User: The target is a methyltransferase from Actinomycetes: MTEADFLDSTRASYDAMALDYDERFRDELAAQTLERAVFAGFAELVRDAGGGPVADVGSGPGRVTAHLHGLGLSVYGIDLSPRMVELARREHPGLRFEEGSMLALDIPDGTLAAVVAWYSTIHIPQERLPDVFAEFHRVLAPGGYALVGFQVGDEQRVYTEAFGHEVSLTFRRWQPDRIAELLAGAGLPVRARTFREPERWEPTPQASLIARKPLPPADDQPAGNQPAGNPAVGNPGAAS

The starting minibinder, 77 residues long, is: GRKIYTITFIFDSKASSDRLRDELRGRVEAADDPDDPAIRFFKQIVKVLERASASDETVFTEEFVLDGKTYRVTVKF

Folding the sequences together gives this model.
Amino acid sequence: MTEADFLDSTRASYDAMALDYDERFRDELAAQTLERAVFAGFAELVRDAGGGPVADVGSGPGRVTAHLHGLGLSVYGIDLSPRMVELARREHPGLRFEEGSMLALDIPDGTLAAVVAWYSTIHIPQERLPDVFAEFHRVLAPGGYALVGFQVGDEQRVYTEAFGHEVSLTFRRWQPDRIAELLAGAGLPVRARTFREPERWEPTPQASLIARKPLPPADDQPAGNQPAGNPAVGNPGAAS
Amino acid sequence: GRKIYTITFIFDSKASSDRLRDELRGRVEAADDPDDPAIRFFKQIVKVLERASASDETVFTEEFVLDGKTYRVTVKF
């Protein structure tokens, strides 16, 4: 499957089932107490770092976007499915939602305080995850945070039906250590994570990772003879 | 037998753990309904994080029972 083919089929599948998906999972977050604690801690980390705009990528009907907004974050949603975006706008008229892909975010470099991908990387082929995390690194301001949540595993499942609709969805599970390695390789070392055993209705354990784009050195232009206002020159650290 | 729900927190520092603890403590203290299941869960997590932070251990494990579920929580630093 080519890049365009998997994006097209994912978009079409979620467009077909948007209303059923929203109704089926409307109250799921309220029952997920560990995940709510993770969101609360994440919001505190973002505020501690100075705050700023937050993008919820793969926002679906907007439940996580709205939850993060209720925690005091300046958050907006991005989803591949126009039907999901339309639904999210209807359900949460005070919040902003846009159509977009995590493989090519229409967001300027270094502008976000945080990016969230809550169970939304699961449709991305594993070989493209480095591209997704490179986009996260690009859009984050220095010191900004990424939050990624997903099902734990090594396998993938292909679904051709959901809620009575024909779909073409591949649900991928990830090993947390592997995702942490990919994040670190994209310049986003993991600073905190959770791992939870499945509830009865869940097939696998669940994980979340919080990564942070490093802050730049305290002084990009070392003191001394260098001209004021020339940030392109700096000293390498001393050898240890 | 009864299922044990394993939860693992991995923090890069005690400061990160302390920030989560403080946020959850604030939510517990501000709650209108202290019997809300989420609030009762947050209370248990706050206790675990408090004890983990006070411990000299780099790996701290504690169990609690809430609403018929047994949770085993590990905090790593």
């Amino acid at each position: 499957m080519t890049e365009a083919d998997f994006l097209d089929s994912t978009r079409a599948s979620y467009d077909a089932m948007a209303l059923d998906y929203d109704e089926r999972f409307r109250d799921e977050l309220a029952a997920q107490t560990l995940e709510r604690a993770v969101f609360a801690g994440f919001a505190e980390l973002v505020r501690d770092a100075g705050g700023g705009p937050v993008a919820d990528v793969g926002s679906g009907p907007g439940r996580v976007t709205a939850h993060l907004h209720g925690l005091g974050l300046s958050v907006y949603g991005i989803d591949l499915s126009p039907r999901m975006v339309e639904l999210a706008r209807r359900e949460h008229p005070g919040l902003r939602f846009e159509e977009g892909s995590m493989l090519a975010l229409d967001i300027p470099d270094g502008t976000l305080a945080a990016v969230v991908a809550w169970y939304s990387t699961i449709h991305i082929p594993q070989e493209r995850l480095p591209d997704v995390f490179a986009e996260f690194h690009r859009v984050l301001a220095p010191g900004g945070y990424a939050l990624v949540g997903f099902q734990v595993g090594d396998e993938q499942r292909v679904y051709t039906e959901a809620f009575g609709h024909e779909v073409s969805l591949t649900f991928r599970r990830w090993q947390p250590d592997r995702i942490a390695e990919l994040l670190a390789g994209a310049g986003l070392p993991v600073r905190a994570r959770t791992f939870r055993e499945p509830e009865r209705w869940e097939p696998t354990p669940q994980a979340s990772l919080i990564a942070r784009k490093p802050l730049p050195p305290a002084d990009d232009q070392p003191a001394g003879n260098q001209p004021a206002g020339n940030p392109a020159v700096g000293n390498p650290g001393a050898a240890s | 037998g009864r299922k044990i729900y394993t939860i693992t927190f991995i923090f890069d520092s005690k400061a990160s753990s302390d920030r989560l603890r403080d946020e959850l403590r604030g939510r517990v203290e501000a709650a209108d309904d202290p019997d809300d299941p989420a609030i009762r869960f947050f209370k248990q997590i706050v206790k675990v994080l408090e004890r983990a932070s006070a411990s000299d251990e780099t790996v701290f494990t504690e169990e609690f029972v809430l609403d018929g579920k047994t949770y085993r929580v590990t905090v790593k630093f």

Where does it sit?

Advisor: Its first strand lies along target residues Arg191 to Glu199, while its helices face a helical stretch running from target Thr33 to Asp48. All structures and binding effects here are computed predictions, with no experimental measurements behind them.

User: Binder Glu23 forms a salt bridge with target Arg47 but sits near the like-charged Glu44, and binder Phe41 rests on target Thr33 and Leu34. Does binding survive Glu23Asp with Phe41Asp intact?

Advisor: No, it is predicted to weaken greatly, and the variant has no reliable placement. Putting a charge against target Leu34 is probably costly, though the shorter acid at binder position 23 may contribute.

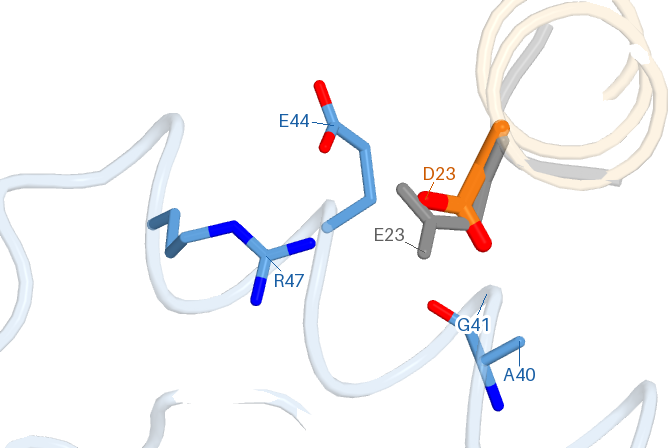
Glu23Asp overlaid on the starting pose, with the old side chain gray, the new one orange, and target Ala40, Gly41, Glu44 and Arg47 blue. Only one of the repeated predictions is pictured each time, with dashes for its possible hydrogen bonds; the description keeps to bonds found in a majority of the models.

User: Binder Phe9 grazes target Arg193, Ile10 packs against that arginine, and Phe41 covers target Thr33 and Leu34. Are Phe9Arg, Ile10Met and Phe41Tyr together favourable or unfavourable?

Advisor: Strongly unfavourable in the prediction, with no dependable contacts to inspect. The new arginine might repel target Arg193 or disturb the binder's fold, so this does not show that tyrosine alone is harmful.

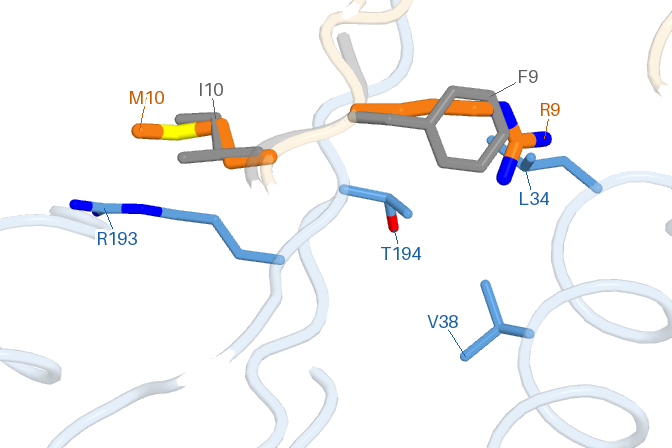
Phe9Arg and Ile10Met overlaid on the starting pose near target Leu34, Val38, Arg193 and Thr194.

User: Binder Lys3 hydrogen-bonds to the backbone of target Pro198, and binder Arg19 pairs with target Asp48. Which binds more tightly, the variant with Lys3Ile and Arg19Asp or the running best?

Advisor: The running best, still the starting design, is expected to. The variant's position is uncertain, but isoleucine has no side-chain hydrogen-bond donor, and aspartate would turn attraction to target Asp48 into repulsion.

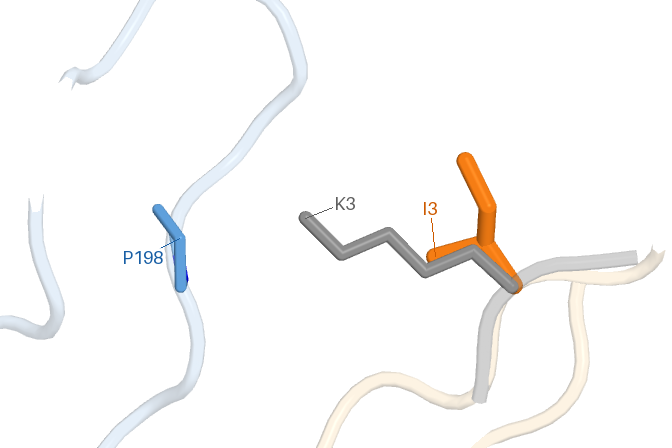
Lys3Ile overlaid on the starting pose beside target Pro198.

User: Binder Tyr5 leans on target Glu199, Thr8 brushes target Arg193 to Phe195, and Glu23 pairs with target Arg47. Quick sanity check on Tyr5Lys, Thr8Ala and Glu23Asp: gain, loss, or wash?

Advisor: A large predicted loss, with no clear bound arrangement. Removing the aromatic ring and a strand-favouring threonine may loosen the binder's first strand. Glu23Asp again has company, so its own effect is unknown.

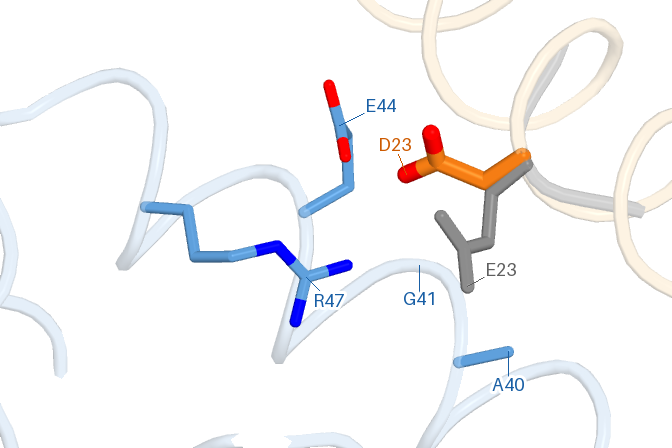
Glu23Asp overlaid on the starting pose among target Ala40, Gly41, Glu44 and Arg47.

User: Binder Thr6 lightly touches target Phe195 and Arg196, Leu24 just reaches target Ala40, and Phe41 sits on target Thr33 and Leu34. Does binding survive Thr6Gln, Leu24Val and Phe41His?

Advisor: No, modelled binding falls sharply, and no trustworthy pose emerges. Histidine is smaller and more polar than phenylalanine and may cover target Leu34 poorly, although the other substitutions could also matter.

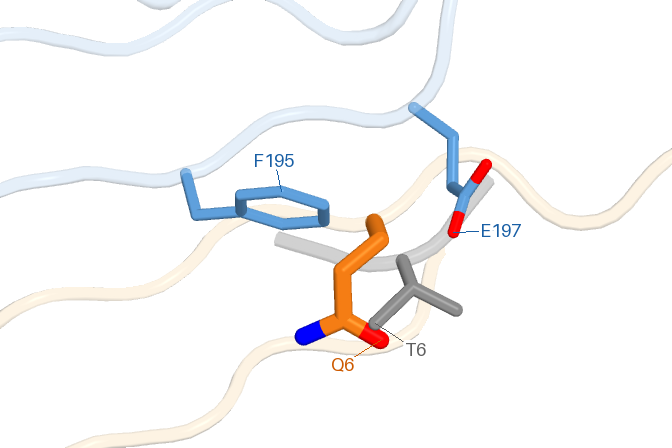
Thr6Gln overlaid on the starting pose near target Phe195 and Glu197.

User: Binder Ile10 contacts target Arg193, Asp12 forms a salt bridge with target Arg191, and Phe41 meets target Thr33 and Leu34. State whether combining Ile10Glu, Asp12Trp and Phe41Asn is favourable or unfavourable.

Advisor: Unfavourable, by a wide computed margin. The new contacts are unresolved, but giving up a salt bridge and two nonpolar side chains plausibly outweighs any attraction between the glutamate and target Arg193.

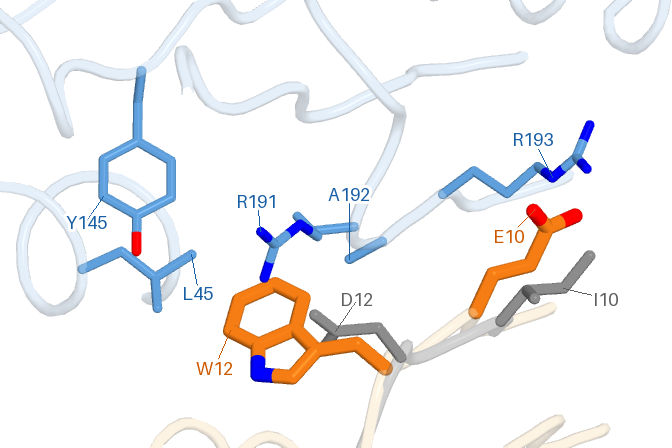
Ile10Glu and Asp12Trp overlaid on the starting pose with target Leu45, Tyr145 and Arg191 to Arg193.

User: Binder Asp12 pairs with target Arg191, and binder Phe42 lies against target Arg36 and Ala37. Compare Asp12Glu plus Phe42His with the running best: which binds more tightly?

Advisor: The running best, by far, according to the predictions. The variant cannot be placed with confidence. Since glutamate keeps the charge, the polar histidine facing target Ala37 is the likelier cause, though the acid's extra length may count too.

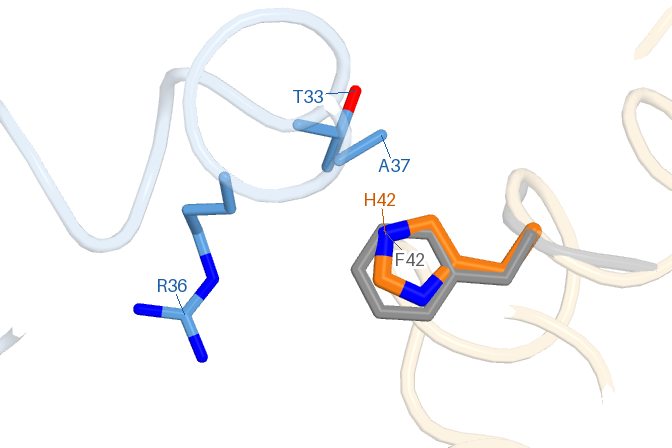
Phe42His overlaid on the starting pose beside target Thr33, Arg36 and Ala37.

User: Binder Leu20 skims target Gly41, while binder Phe42 packs against target Arg36 and Ala37. Leu20Thr with Phe42Asp: gain, loss, or wash?

Advisor: A heavy loss in predicted binding, leaving no settled pose. Both substitutions replace hydrophobic residues with polar ones less suited to helices, which could damage the fold as well as the interface.

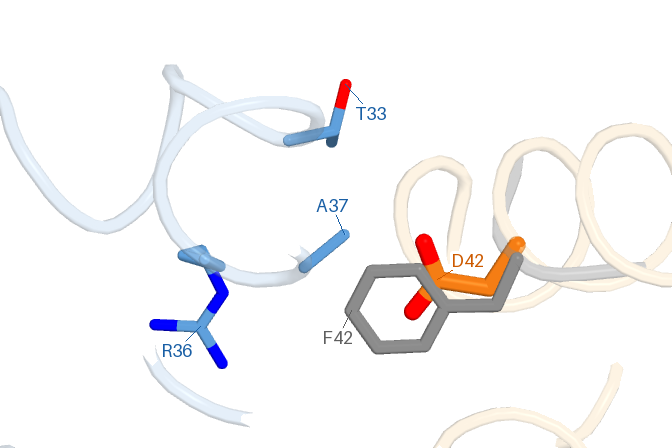
Phe42Asp overlaid on the starting pose beside target Thr33, Arg36 and Ala37.

User: Binder Thr8 makes only glancing contact with target Arg193 to Phe195, as binder Leu20 does with target Gly41. Does binding survive Thr8Val and Leu20Phe intact?

Advisor: Yes, it is predicted to stay about the same. Binder Val8 packs against target Arg193 and shares a backbone hydrogen bond with it, and binder Phe20 reaches target Leu45. These nonpolar replacements seem tolerated, but their contacts bring no evident gain, and neither is carried forward.

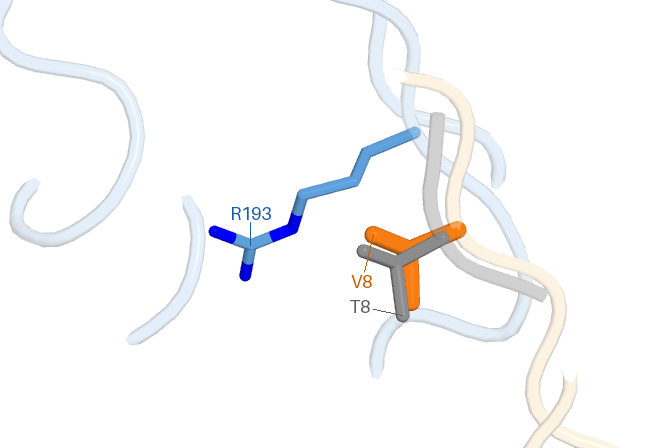
Thr8Val beside target Arg193, with the starting binder overlaid on the variant's pose.

User: Binder Arg19 bridges to target Asp48, Leu20 grazes target Gly41, and Phe42 covers target Arg36 and Ala37. Is the combination of Arg19Phe, Leu20Ala and Phe42Leu favourable or unfavourable?

Advisor: Markedly unfavourable, as modelled, and without a credible bound position. Losing the salt bridge while shrinking two hydrophobic side chains may remove too much support, but the three effects cannot be separated.

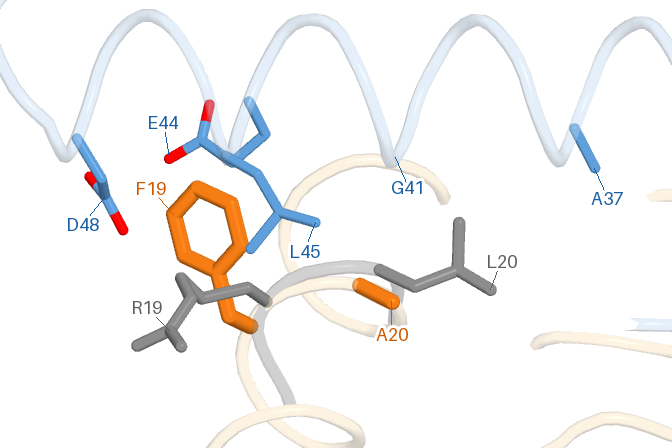
Arg19Phe and Leu20Ala overlaid on the starting pose near target Ala37, Gly41, Glu44, Leu45 and Asp48.

User: Binder Lys3 hydrogen-bonds to target Pro198, Ile10 rests on target Arg193, and binder Glu50 has no consistent target contact. Which binds more tightly, the Lys3Arg, Ile10Arg and Glu50Leu variant or the running best?

Advisor: The running best is predicted to bind much more tightly. The variant's contacts are uncertain, but an arginine at binder position 10 would crowd positive charge against target Arg191 and Arg193.

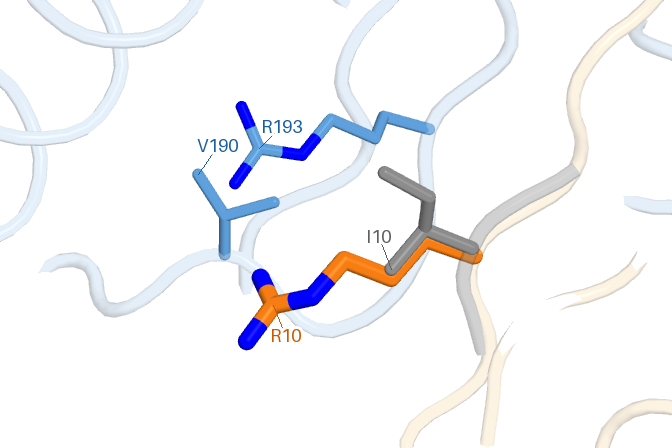
Ile10Arg overlaid on the starting pose near target Val190 and Arg193.

User: Binder Ile4 brushes target Glu197, Asp12 pairs with target Arg191, and Leu20 just meets target Gly41. Quick check on Ile4Gln, Asp12Ser and Leu20Lys: gain, loss, or wash?

Advisor: A computed loss, with no well-defined complex. Serine cannot keep the salt bridge, and lysine brings charge to a previously nonpolar spot. Either could explain it.

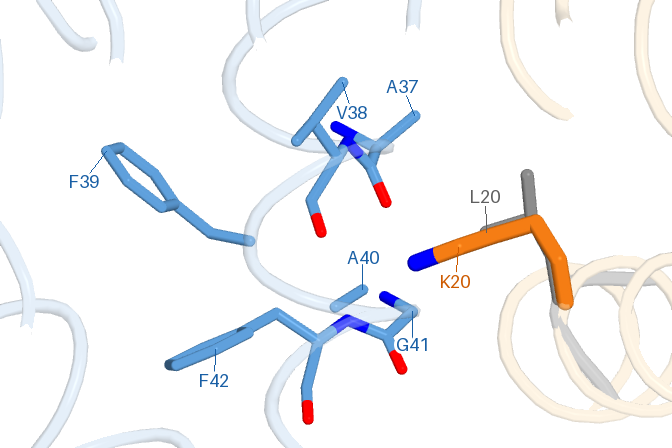
Leu20Lys overlaid on the starting pose along target Ala37 to Phe42.

User: Binder Ile10 lies on target Arg193, and binder Phe11 lightly contacts target Arg191. Does binding come through Ile10Gln and Phe11Leu intact?

Advisor: No, it is expected to weaken, and there is no reliable pose to explain why. Isoleucine and phenylalanine both favour strands, so replacing them may make this stretch of the binder less stable.

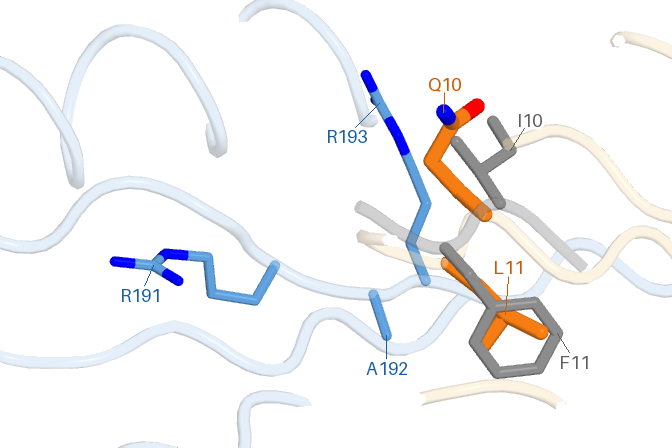
Ile10Gln and Phe11Leu overlaid on the starting pose with target Arg191, Ala192 and Arg193.

User: Binder Arg2 has no lasting target contact, Thr8 skims target Arg193 to Phe195, and Glu23 pairs with target Arg47 close to target Glu44. State whether Arg2Lys, Thr8Glu and Glu23Arg together are favourable or unfavourable.

Advisor: Strongly favourable in the prediction, and this variant becomes the running best. Binder Arg23 forms salt bridges with target Glu44 and Asp48, though it lies near the positive target Arg47. Binder Glu8 packs against target Arg193 and makes a backbone hydrogen bond with it, binder Lys2 grazes target Glu197, and binder Ile7 loses its contact with target Leu34.

The charge reversal is a plausible main cause, since it engages two acids, and valine at binder position 8 makes similar contacts to glutamate in a variant with no gain. Still, none of the three is tested alone.

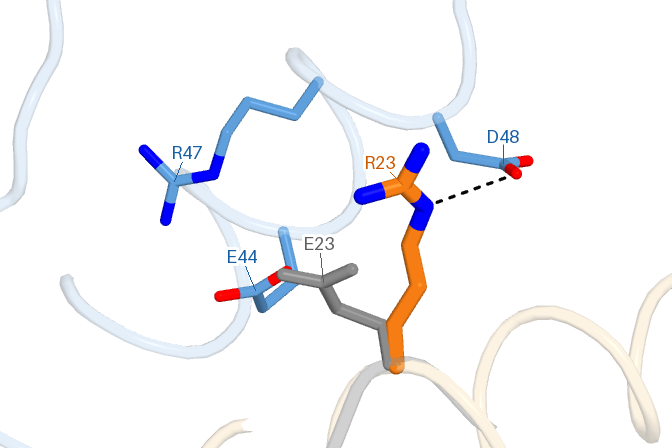
Glu23Arg with target Glu44, Arg47 and Asp48, the starting binder overlaid on the variant's pose.

User: In that running best, binder Ser16 has no stable target contact, and binder Phe42 rests on target Ala37 and Ala40. Which binds more tightly, the variant adding Ser16Glu and Phe42Leu or the running best?

Advisor: The variant is predicted to, so both substitutions are kept. Binder Glu16 forms salt bridges with target Arg191 and Arg212, and binder Leu42 still packs against target Ala37. Elsewhere, binder Ile10 gains a hydrogen bond from its backbone to target Arg191, binder Arg27 gains one to the backbone of target Leu71, and binder Ala38 meets target Arg36.

The added charge pairs probably help while leucine preserves a nonpolar contact. Phe42Leu also appears in the much poorer variant with Arg19Phe and Leu20Ala, which suggests that its companions or context are responsible there.

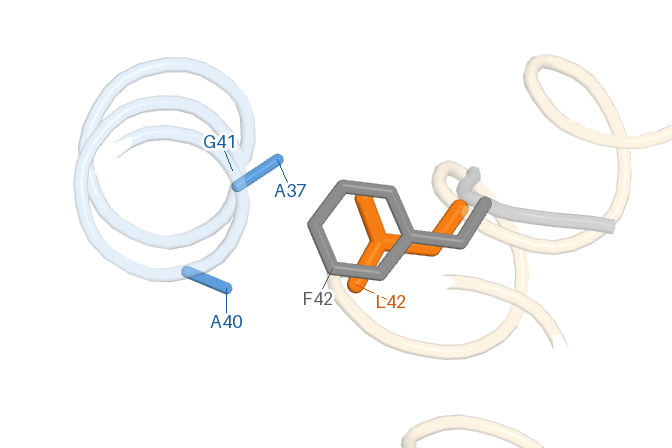
Phe42Leu beside target Ala37, Ala40 and Gly41.

User: Which design is best overall?

Advisor: The one carrying Arg2Lys, Thr8Glu, Ser16Glu, Glu23Arg and Phe42Leu, predicted to bind far better than the start: GKKIYTIEFIFDSKAESDRLRDRLRGRVEAADDPDDPAIRFLKQIVKVLERASASDETVFTEEFVLDGKTYRVTVKF

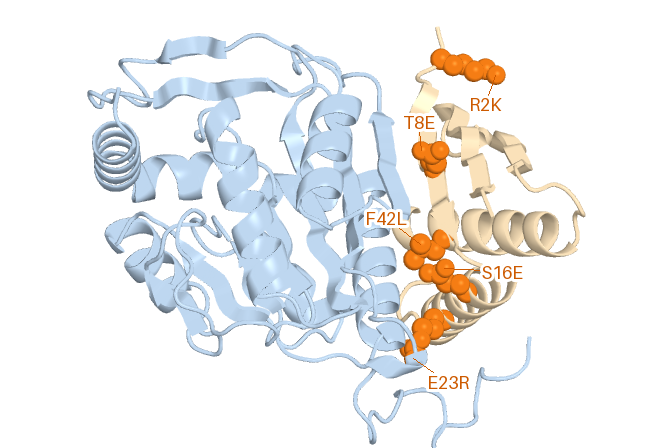
The whole final complex, with the target pale blue, the binder pale orange, and side chains that differ from the start as orange spheres.

User: What does this target want from a binder?

Advisor: The predictions favour a paired strand backed by matching charges. Binder positions 6, 8 and 10 make backbone hydrogen bonds with target Phe195, Arg193 and Arg191. Acids at binder positions 12 and 16 meet target Arg191, with the latter also reaching target Arg212. Arginines at binder positions 19, 23 and 27 serve the acidic patch of target Glu44 and Asp48. Binder Lys3, Tyr5 and Lys69 hold the target loop at Pro198 and Glu199.

They also favour hydrophobic cover for target Leu34 and Ala37, with phenylalanine at binder position 41 and leucine or phenylalanine at 42. They argue against polar residues at those two positions, replacing binder Ile10, and removing the charges at binder positions 12 and 19. Because every variant combines substitutions, these preferences for individual positions remain inferences.